# Fitting a nanobody to a surface both greasy and charged

How do you cover a greasy patch when there are charges all around it? That was the problem posed by our target, a Maricaulaceae protein annotated as containing an alkaline proteinase inhibitor/outer membrane lipoprotein Omp19 domain. The site combined strands rich in nonpolar residues with loops carrying arginines and a glutamate. Burying nonpolar surface tends to favor binding, but burying a charge without a partner comes at a price.

The target sequence: MVRISGMVSPVRADQITGTWHAGMCELTLSGDGLQGEAAVSGECPPGLDAVSGWVIEAEHRARLSLADQNGNELWAGIYTRTGLLSGIAAGSGALEFAR

The starting nanobody: QVQLQESGGGLVQAGGSLRLSCAASGNIFIIKEMGWYRQAPGKERELVASIDRDGDTDYADSVKGRFTISRDNAKNTVYLQMNSLKPEDTAVYYCAALLDVRLLTFEDASNGLAYWGQGTQVTVSS

The two are predicted to dock like this:
Amino acid sequence: MVRISGMVSPVRADQITGTWHAGMCELTLSGDGLQGEAAVSGECPPGLDAVSGWVIEAEHRARLSLADQNGNELWAGIYTRTGLLSGIAAGSGALEFAR
Amino acid sequence: QVQLQESGGGLVQAGGSLRLSCAASGNIFIIKEMGWYRQAPGKERELVASIDRDGDTDYADSVKGRFTISRDNAKNTVYLQMNSLKPEDTAVYYCAALLDVRLLTFEDASNGLAYWGQGTQVTVSS
């Protein structure tokens, strides 16, 4: 049964790794633990082409970030109970990835 | 920003009841959903119950039928009525508010996409 709520338990790497889409933008996350590698391909919103990694916030593990190689955040969001990465991109506003 | 203040925790005997309250203040218009999580020693924090802007609710299987979440919009307060309490319900209970990303700027999101209260201890004795 699919639940409607967006509230989630702490995020784990095994929940978010794999391939995600936002329209023609493809996001691939890999790794384990609280940080790993990220890559984008296709037609992505401006600024996301520099994405190289992901980080799960350590204290509560409720926040996922995508960053460039220097650690600058390019997108921040959550993993929802409906199976989405729902967040906000720097320079592009709301941006949601689905499987 | 959003602040959350929990109250109502305490010590209760098994079979008893408690009502937790969580008052939200600050920029409450950006809140999409509020809920209660709990964390027992040595365990991961788990969602207990949530209520969204439209009043739709969700519950963990372990509390269905015993706990009820509700909201008083005039007071911007969410309640968790906990009945038929069991020792395994013993935990720190946290109020959380999930923000609506469609209403946030990136600067807002960098400060956080969810706000958490400081927690209130619920202890259920045999």

Every structure here was computed, and every verdict on binding was drawn from those models rather than from experiment. Residues are numbered sequentially along each chain, without an antibody numbering scheme.

A script chose the replacements, all in the nanobody's binding loops, CDR1 to CDR3. Each mutant was built on the best design so far, which we will call the reference, and compared with it. We began with a reference that could not be placed on the target with confidence.

## Lysine in place of Ser50

This CDR2 replacement was predicted to be harmful. It exchanged a small hydroxyl side chain for a long, positive one, but neither version docked convincingly, so we had no contacts to explain the loss.

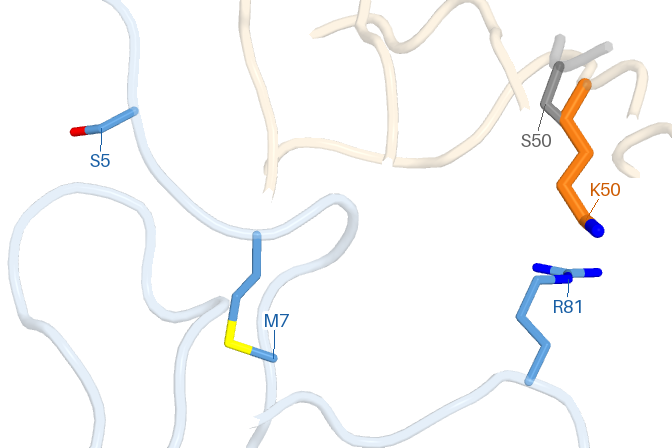
Lysine in place of Ser50, with the old side chain gray, the new one orange, and the target's Ser5, Met7 and Arg81 blue. Each close-up shows one of several predicted models, with close polar atoms joined by dashes; the text goes by what most predictions agree on, which may be fewer bonds.

## Methionine in place of Ser50

Predicted affinity stayed about the same. A flexible, nonpolar side chain left the docking just as uncertain, and the reference stood.

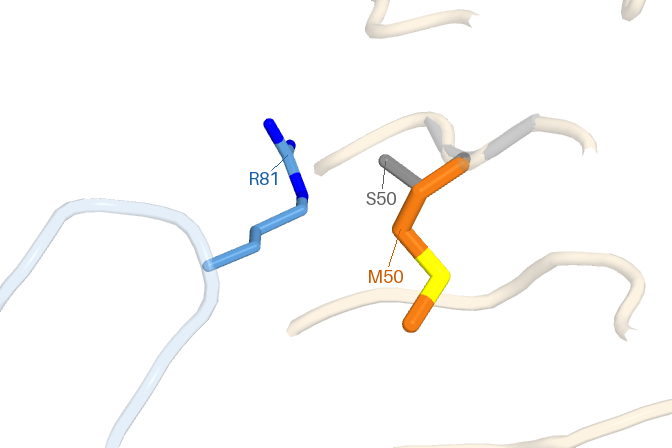
Methionine in place of Ser50, with the target's Arg81 and the old binder overlaid on the new pose.

## Glycine in place of Val101, glutamine in place of Phe106

The predicted effect of this pair was negative. Both replacements stripped hydrophobic surface from CDR3, although without a reliable pose we could not say what that surface had touched.

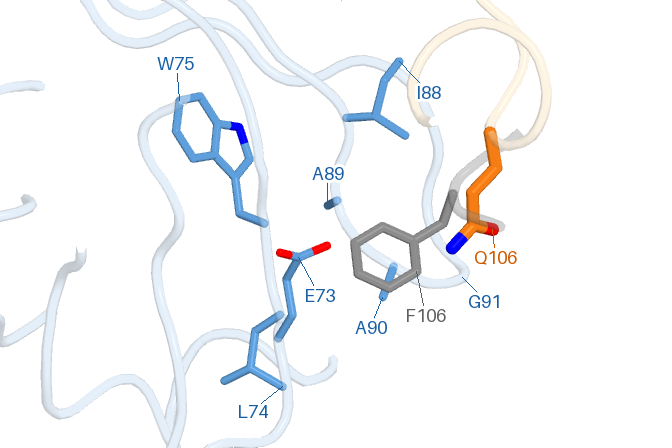
Glutamine in place of Phe106, with target residues including Leu74, Trp75 and Ile88.

## Aspartate in place of Glu33, alanine in place of Leu98, valine in place of Phe106

Together, these were predicted to be deleterious. One side chain shrank in CDR1 and two in CDR3, and no dependable interface emerged to tell their effects apart.

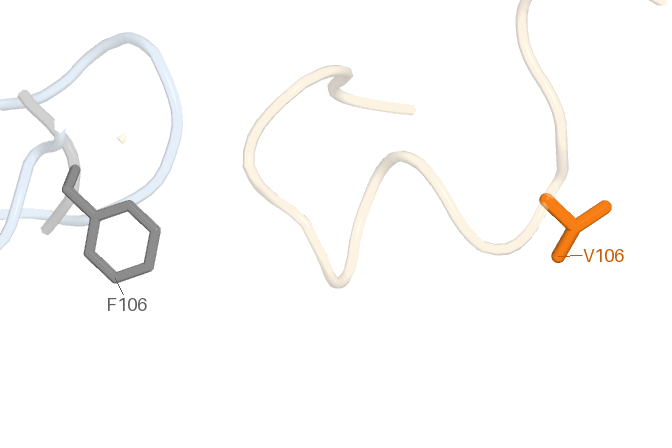
Valine in place of Phe106, with the old binder overlaid on the new pose and no target residue close enough to draw.

## Glutamate in place of Asp58, tryptophan in place of both Leu104 and Ala109

Predicted affinity decreased. This mutant lengthened an acid in CDR2 and added two large rings to CDR3, yet the extra bulk produced no settled binding mode.

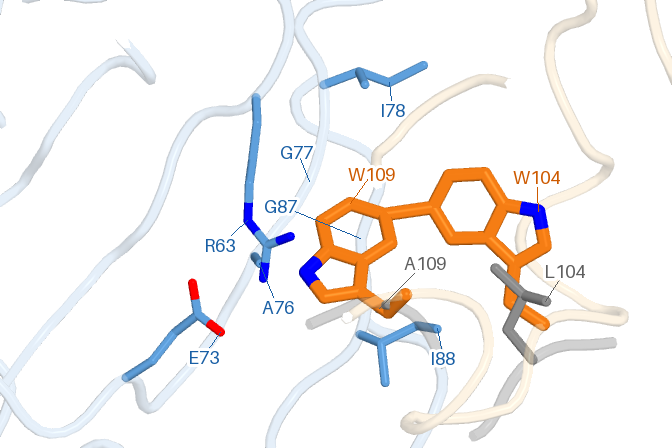
Tryptophans in place of Leu104 and Ala109, with target residues including Arg63, Ile78 and Ile88.

## Tryptophan in place of both Glu33 and Tyr59, serine in place of Leu113

The combination was predicted to be harmful. CDR1 lost a charge, CDR2 gained a larger ring and CDR3 lost a greasy side chain. With the placement unresolved, the cause stayed open.

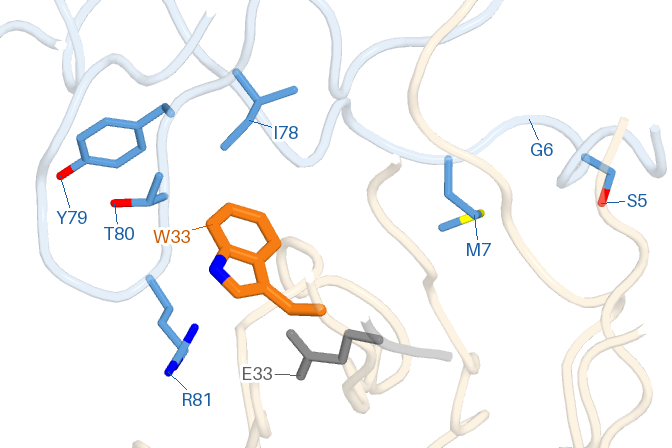
Tryptophan in place of Glu33, with target residues including Ser5, Met7 and Ile78.

## Glutamate in place of Ser110, histidine in place of Leu113

Here the predicted effect was negative. Both replacements made CDR3 more polar, but the models offered no trustworthy contacts to interpret.

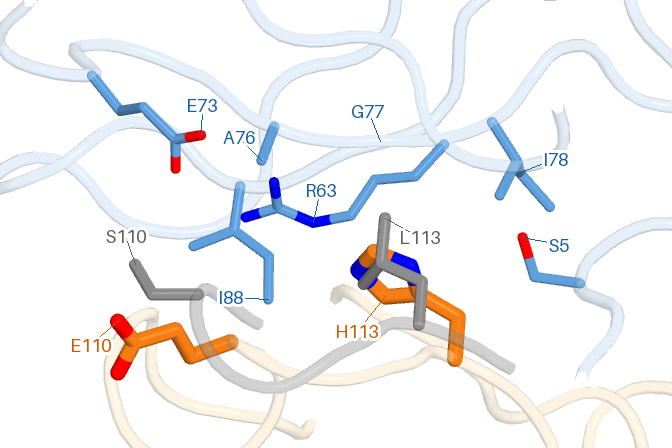
Glutamate in place of Ser110 and histidine in place of Leu113, with target residues including Arg63, Glu73 and Ile78.

## Serine in place of both Glu33 and Leu98, tryptophan in place of Thr105

This mutant was predicted to be deleterious. It trimmed a CDR1 acid and a CDR3 leucine while adding a ring farther along CDR3, and its position on the target remained doubtful.

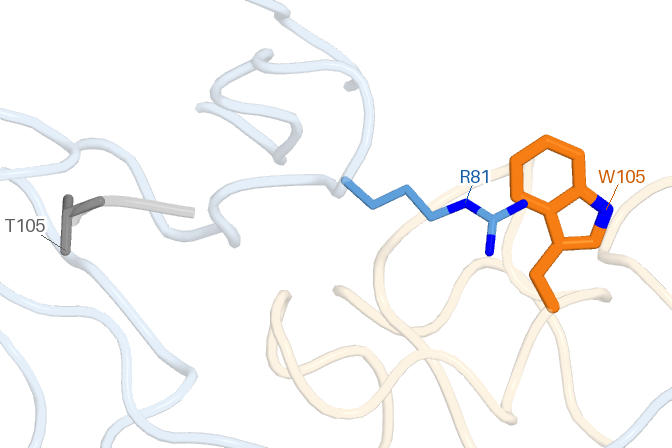
Tryptophan in place of Thr105, with the target's Arg81 and the old binder overlaid on the new pose.

## Glutamate in place of Asp108

This CDR3 replacement was predicted to be neutral. Keeping the charge and adding one methylene did nothing to settle the docking, so it was not retained.

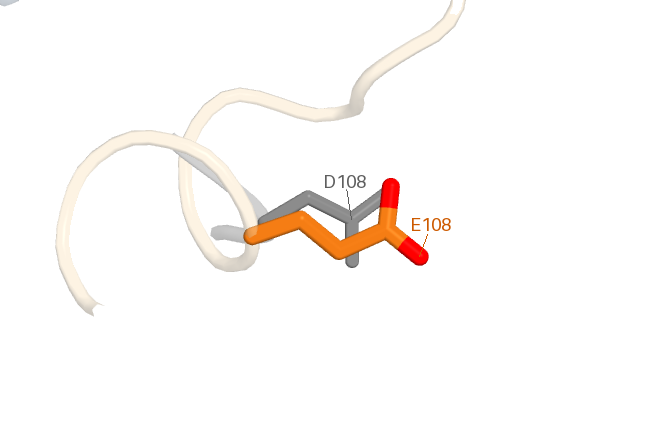
Glutamate in place of Asp108, with no target residue near enough to show.

## Arginine in place of Val101, lysine in place of Arg102, glutamate in place of Leu113

With these three, predicted affinity decreased. Two hydrophobic CDR3 residues became charged, which would make them costlier to bury, but no credible pose backed that explanation.

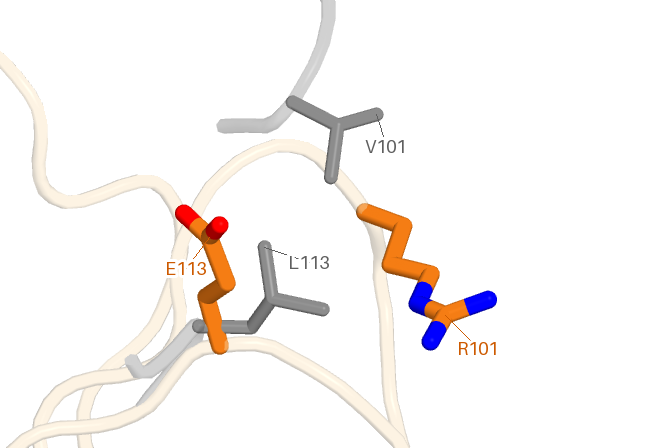
Arginine in place of Val101 and glutamate in place of Leu113, with the old binder overlaid on the new pose and no target residue within drawing range.

## Valine in place of Ser50

This replacement was predicted to be helpful, and the mutant became the reference. We now had a pose we could read, with valine resting against the target's Arg81.

Think back to the other residues tried here: lysine hurt, and methionine made little difference. The position seemed to prefer a compact, branched, nonpolar side chain. Lysine may also have suffered from bringing a positive charge near that arginine.

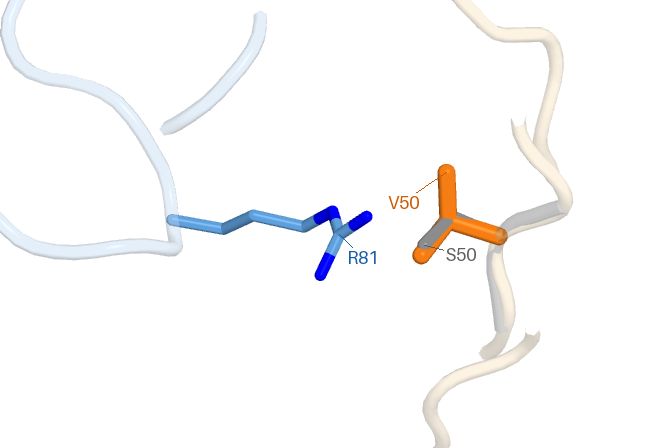
Valine in place of Ser50, with the target's Arg81 and the old binder overlaid on the new pose.

## Asparagine in place of Lys32, tyrosine in place of Leu113

The predicted effect was negative, and the docking became uncertain again. Lys32 in CDR1 had made no consistent contact, whereas Leu113 had lain against the target's Gly77 and Ile78. A rigid ring may have fitted that strand poorly, though the two replacements were not separated.

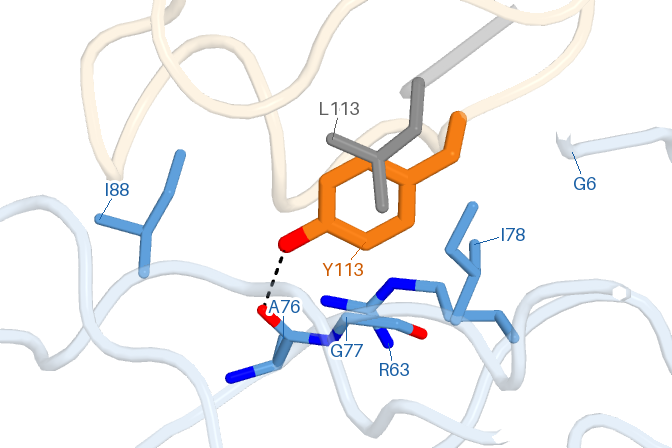
Tyrosine in place of Leu113, with target residues including Ala76, Gly77 and Ile78.

## Tyrosine in place of Phe106, aspartate in place of Ser110, glutamate in place of Gly112

These CDR3 replacements were predicted to be harmful, and no reliable pose survived. Phe106 had nestled among the target's Glu73, Leu74, Trp75, Ile88, Ala89 and Ala90. Ser110 had grazed the target's Arg63 and Glu73, while Gly112 had no lasting partner. A hydroxyl in that largely nonpolar patch, or new acids near the target's glutamate, could have been responsible.

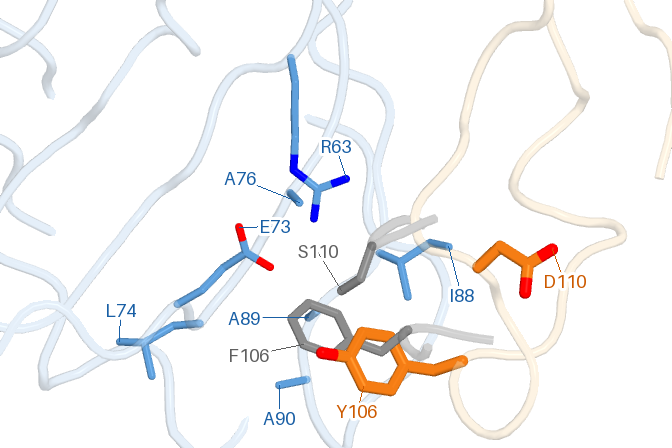
Tyrosine in place of Phe106 and aspartate in place of Ser110, with target residues including Arg63, Glu73 and Ile88.

## Serine in place of Arg102

This replacement was predicted to be harmless but brought no gain, so the reference stood. The CDR3 arginine had only brushed the target's Ala94, and serine held no regular contact. As the pose shifted, the binder's Ala109 gained a backbone hydrogen bond to the target's Arg63, while Val101 lost touch with the target's Gly87. The arginine appeared dispensable.

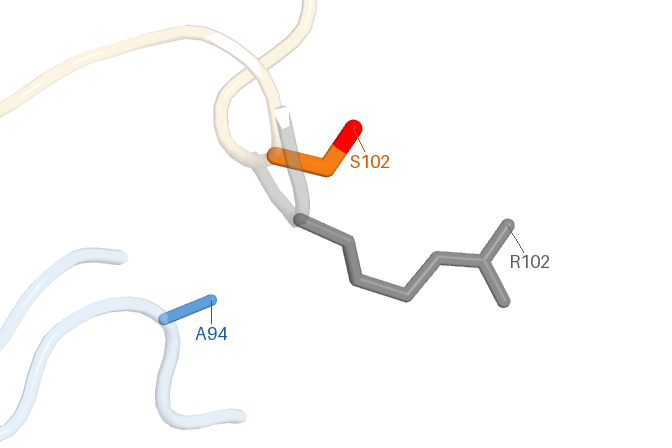
Serine in place of Arg102, with the target's Ala94.

## Asparagine in place of Asp52, lysine in place of Arg102

Predicted affinity increased greatly, and both replacements entered the reference. In CDR2, Asp52 had made only glancing contact with the target's Arg81; in the shifted pose, asparagine sat against the target's Ile4. Lys102 gave up the light touch on the target's Ala94 and found no stable partner.

Notice what happened in CDR1. Lys32 gained a hydrogen bond to the target's Ser5, while Glu33 met the target's Ile4 and bonded to the backbone of that same serine. A neutral amide is plausibly easier than an acid to bury beside isoleucine, but asparagine was never tested alone.

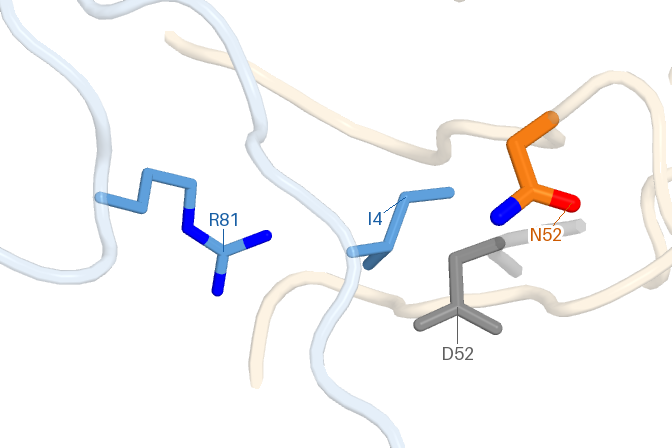
Asparagine in place of Asp52, with the target's Ile4 and Arg81.

## Tyrosine in place of Lys32, valine in place of Ile51, methionine in place of Val101

This mutant was predicted to be strongly deleterious, and it lost any clear placement. Lys32 had hydrogen-bonded to the target's Ser5, Ile51 in CDR2 had skimmed the target's Ile4, and Val101 had fitted against the target's Gly87 and Ile88. Disturbing all three loops at once may have cost too much.

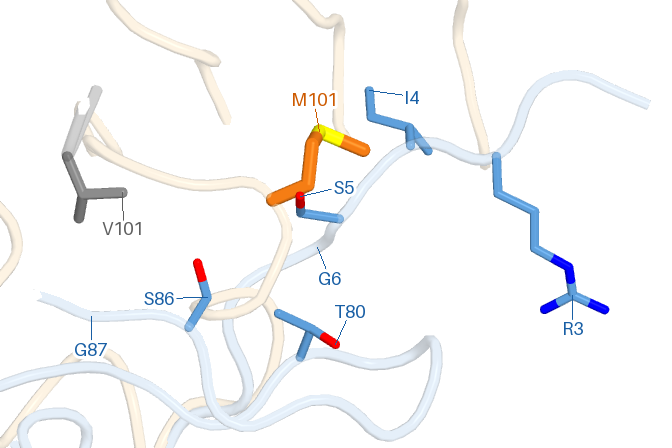
Methionine in place of Val101, with the mutant overlaid on the earlier pose and target residues including Ile4, Ser86 and Gly87.

## Tyrosine in place of Glu33, aspartate in place of Lys102, lysine in place of Ser110

The predicted effect was strongly negative. Glu33 had lain along the target's Ile4 and Ser5, hydrogen-bonding to the Ser5 side chain and the backbone of Ser5 and Gly6. Tyrosine made none of these bonds and leaned on the target's Val2 and Met7. Lys110 exchanged serine's hydrogen bond to the target's Glu73 for a backbone bond to the target's Arg63, and Asp102 just reached the target's Ala94.

The pose moved too. The binder gained contacts with the target's Val8 but lost others with Ser5, Met7 and Pro10. Losing the glutamate's bonds was a plausible cause, though not an isolated one.

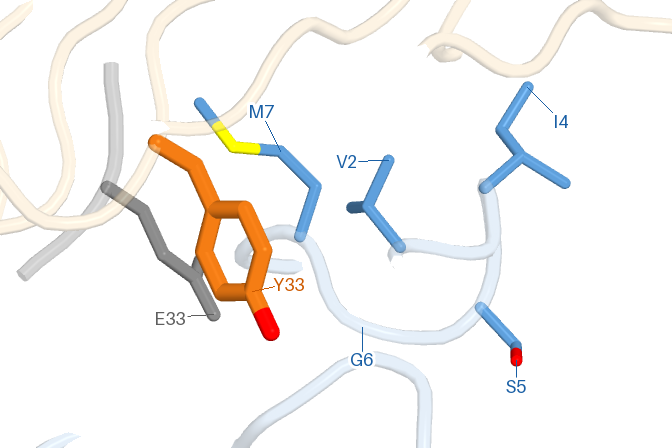
Tyrosine in place of Glu33, with the target's Val2, Ile4, Ser5, Gly6 and Met7.

## Tryptophan in place of Leu98, glutamine in place of Ala109, asparagine in place of Ser110

This CDR3 trio was predicted to be beneficial and was carried forward. Tryptophan kept leucine's contacts with the target's Met7 and Ile78 and extended to Gly6. Glutamine stayed against the target's Ile88 and bonded to Arg63 through its side chain, where alanine had used its backbone.

Asn110 lost serine's bond to the target's Glu73. The binder's Lys32 also let go of the target's Ser5, and Tyr37 stopped packing against the target's Met7. Broader nonpolar coverage and the amide's bond may have outweighed those losses, but no single replacement could take the credit.

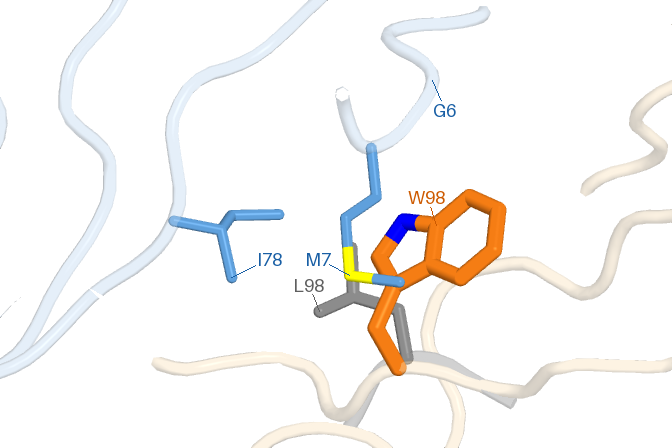
Tryptophan in place of Leu98, with the target's Gly6, Met7 and Ile78.

## The final design

That mutant was the best overall, with a confidently modelled interface and far better predicted binding than the start. It carried six replacements: Val50, Asn52, Trp98, Lys102, Gln109 and Asn110.

Its sequence: QVQLQESGGGLVQAGGSLRLSCAASGNIFIIKEMGWYRQAPGKERELVAVINRDGDTDYADSVKGRFTISRDNAKNTVYLQMNSLKPEDTAVYYCAAWLDVKLLTFEDQNNGLAYWGQGTQVTVSS

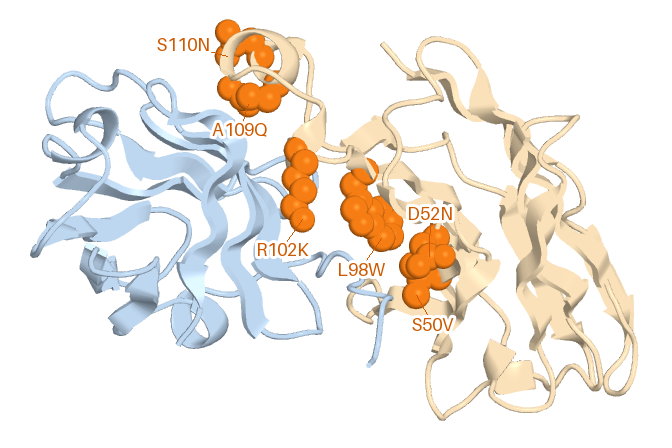
The final complex, with the target pale blue, the binder pale orange and the side chains that differ from the start as orange spheres.

## What this target wants from a binder

Along the target's N-terminal stretch, the predictions favored compact, uncharged side chains and well-placed hydrogen bonds. The binder's Val50 and Asn52 ended up against the target's Ile4, and Glu33 bonded to the backbone of the target's Ser5 and Gly6. Only valine's benefit was shown by a single replacement.

Over the strands, they favored hydrophobic CDR3 residues. The binder's Trp98 covered the target's Met7 and Ile78, Val101 met Gly87, Phe106 occupied the patch around Leu74, Trp75 and Ile88, and Leu113 lay on Ala76 and Gly77.

The target's arginines had polar partners: the binder's Glu44 and Asp58 formed salt bridges with Arg61 and Arg81, respectively, and Gln109 bonded to Arg63. The framework also contributed through Tyr37, Arg45, Leu47 and Trp116, none of which was varied.

The predictions argued against lysine at binder position 50. More tentatively, since these changes always came in groups, they disfavored shrinking residue 98, charging residue 110, or replacing Glu33, Val101, Phe106 or Leu113. What they favored overall was nonpolar cover for the greasy surface, with polar partners for the exposed backbone and arginines around it.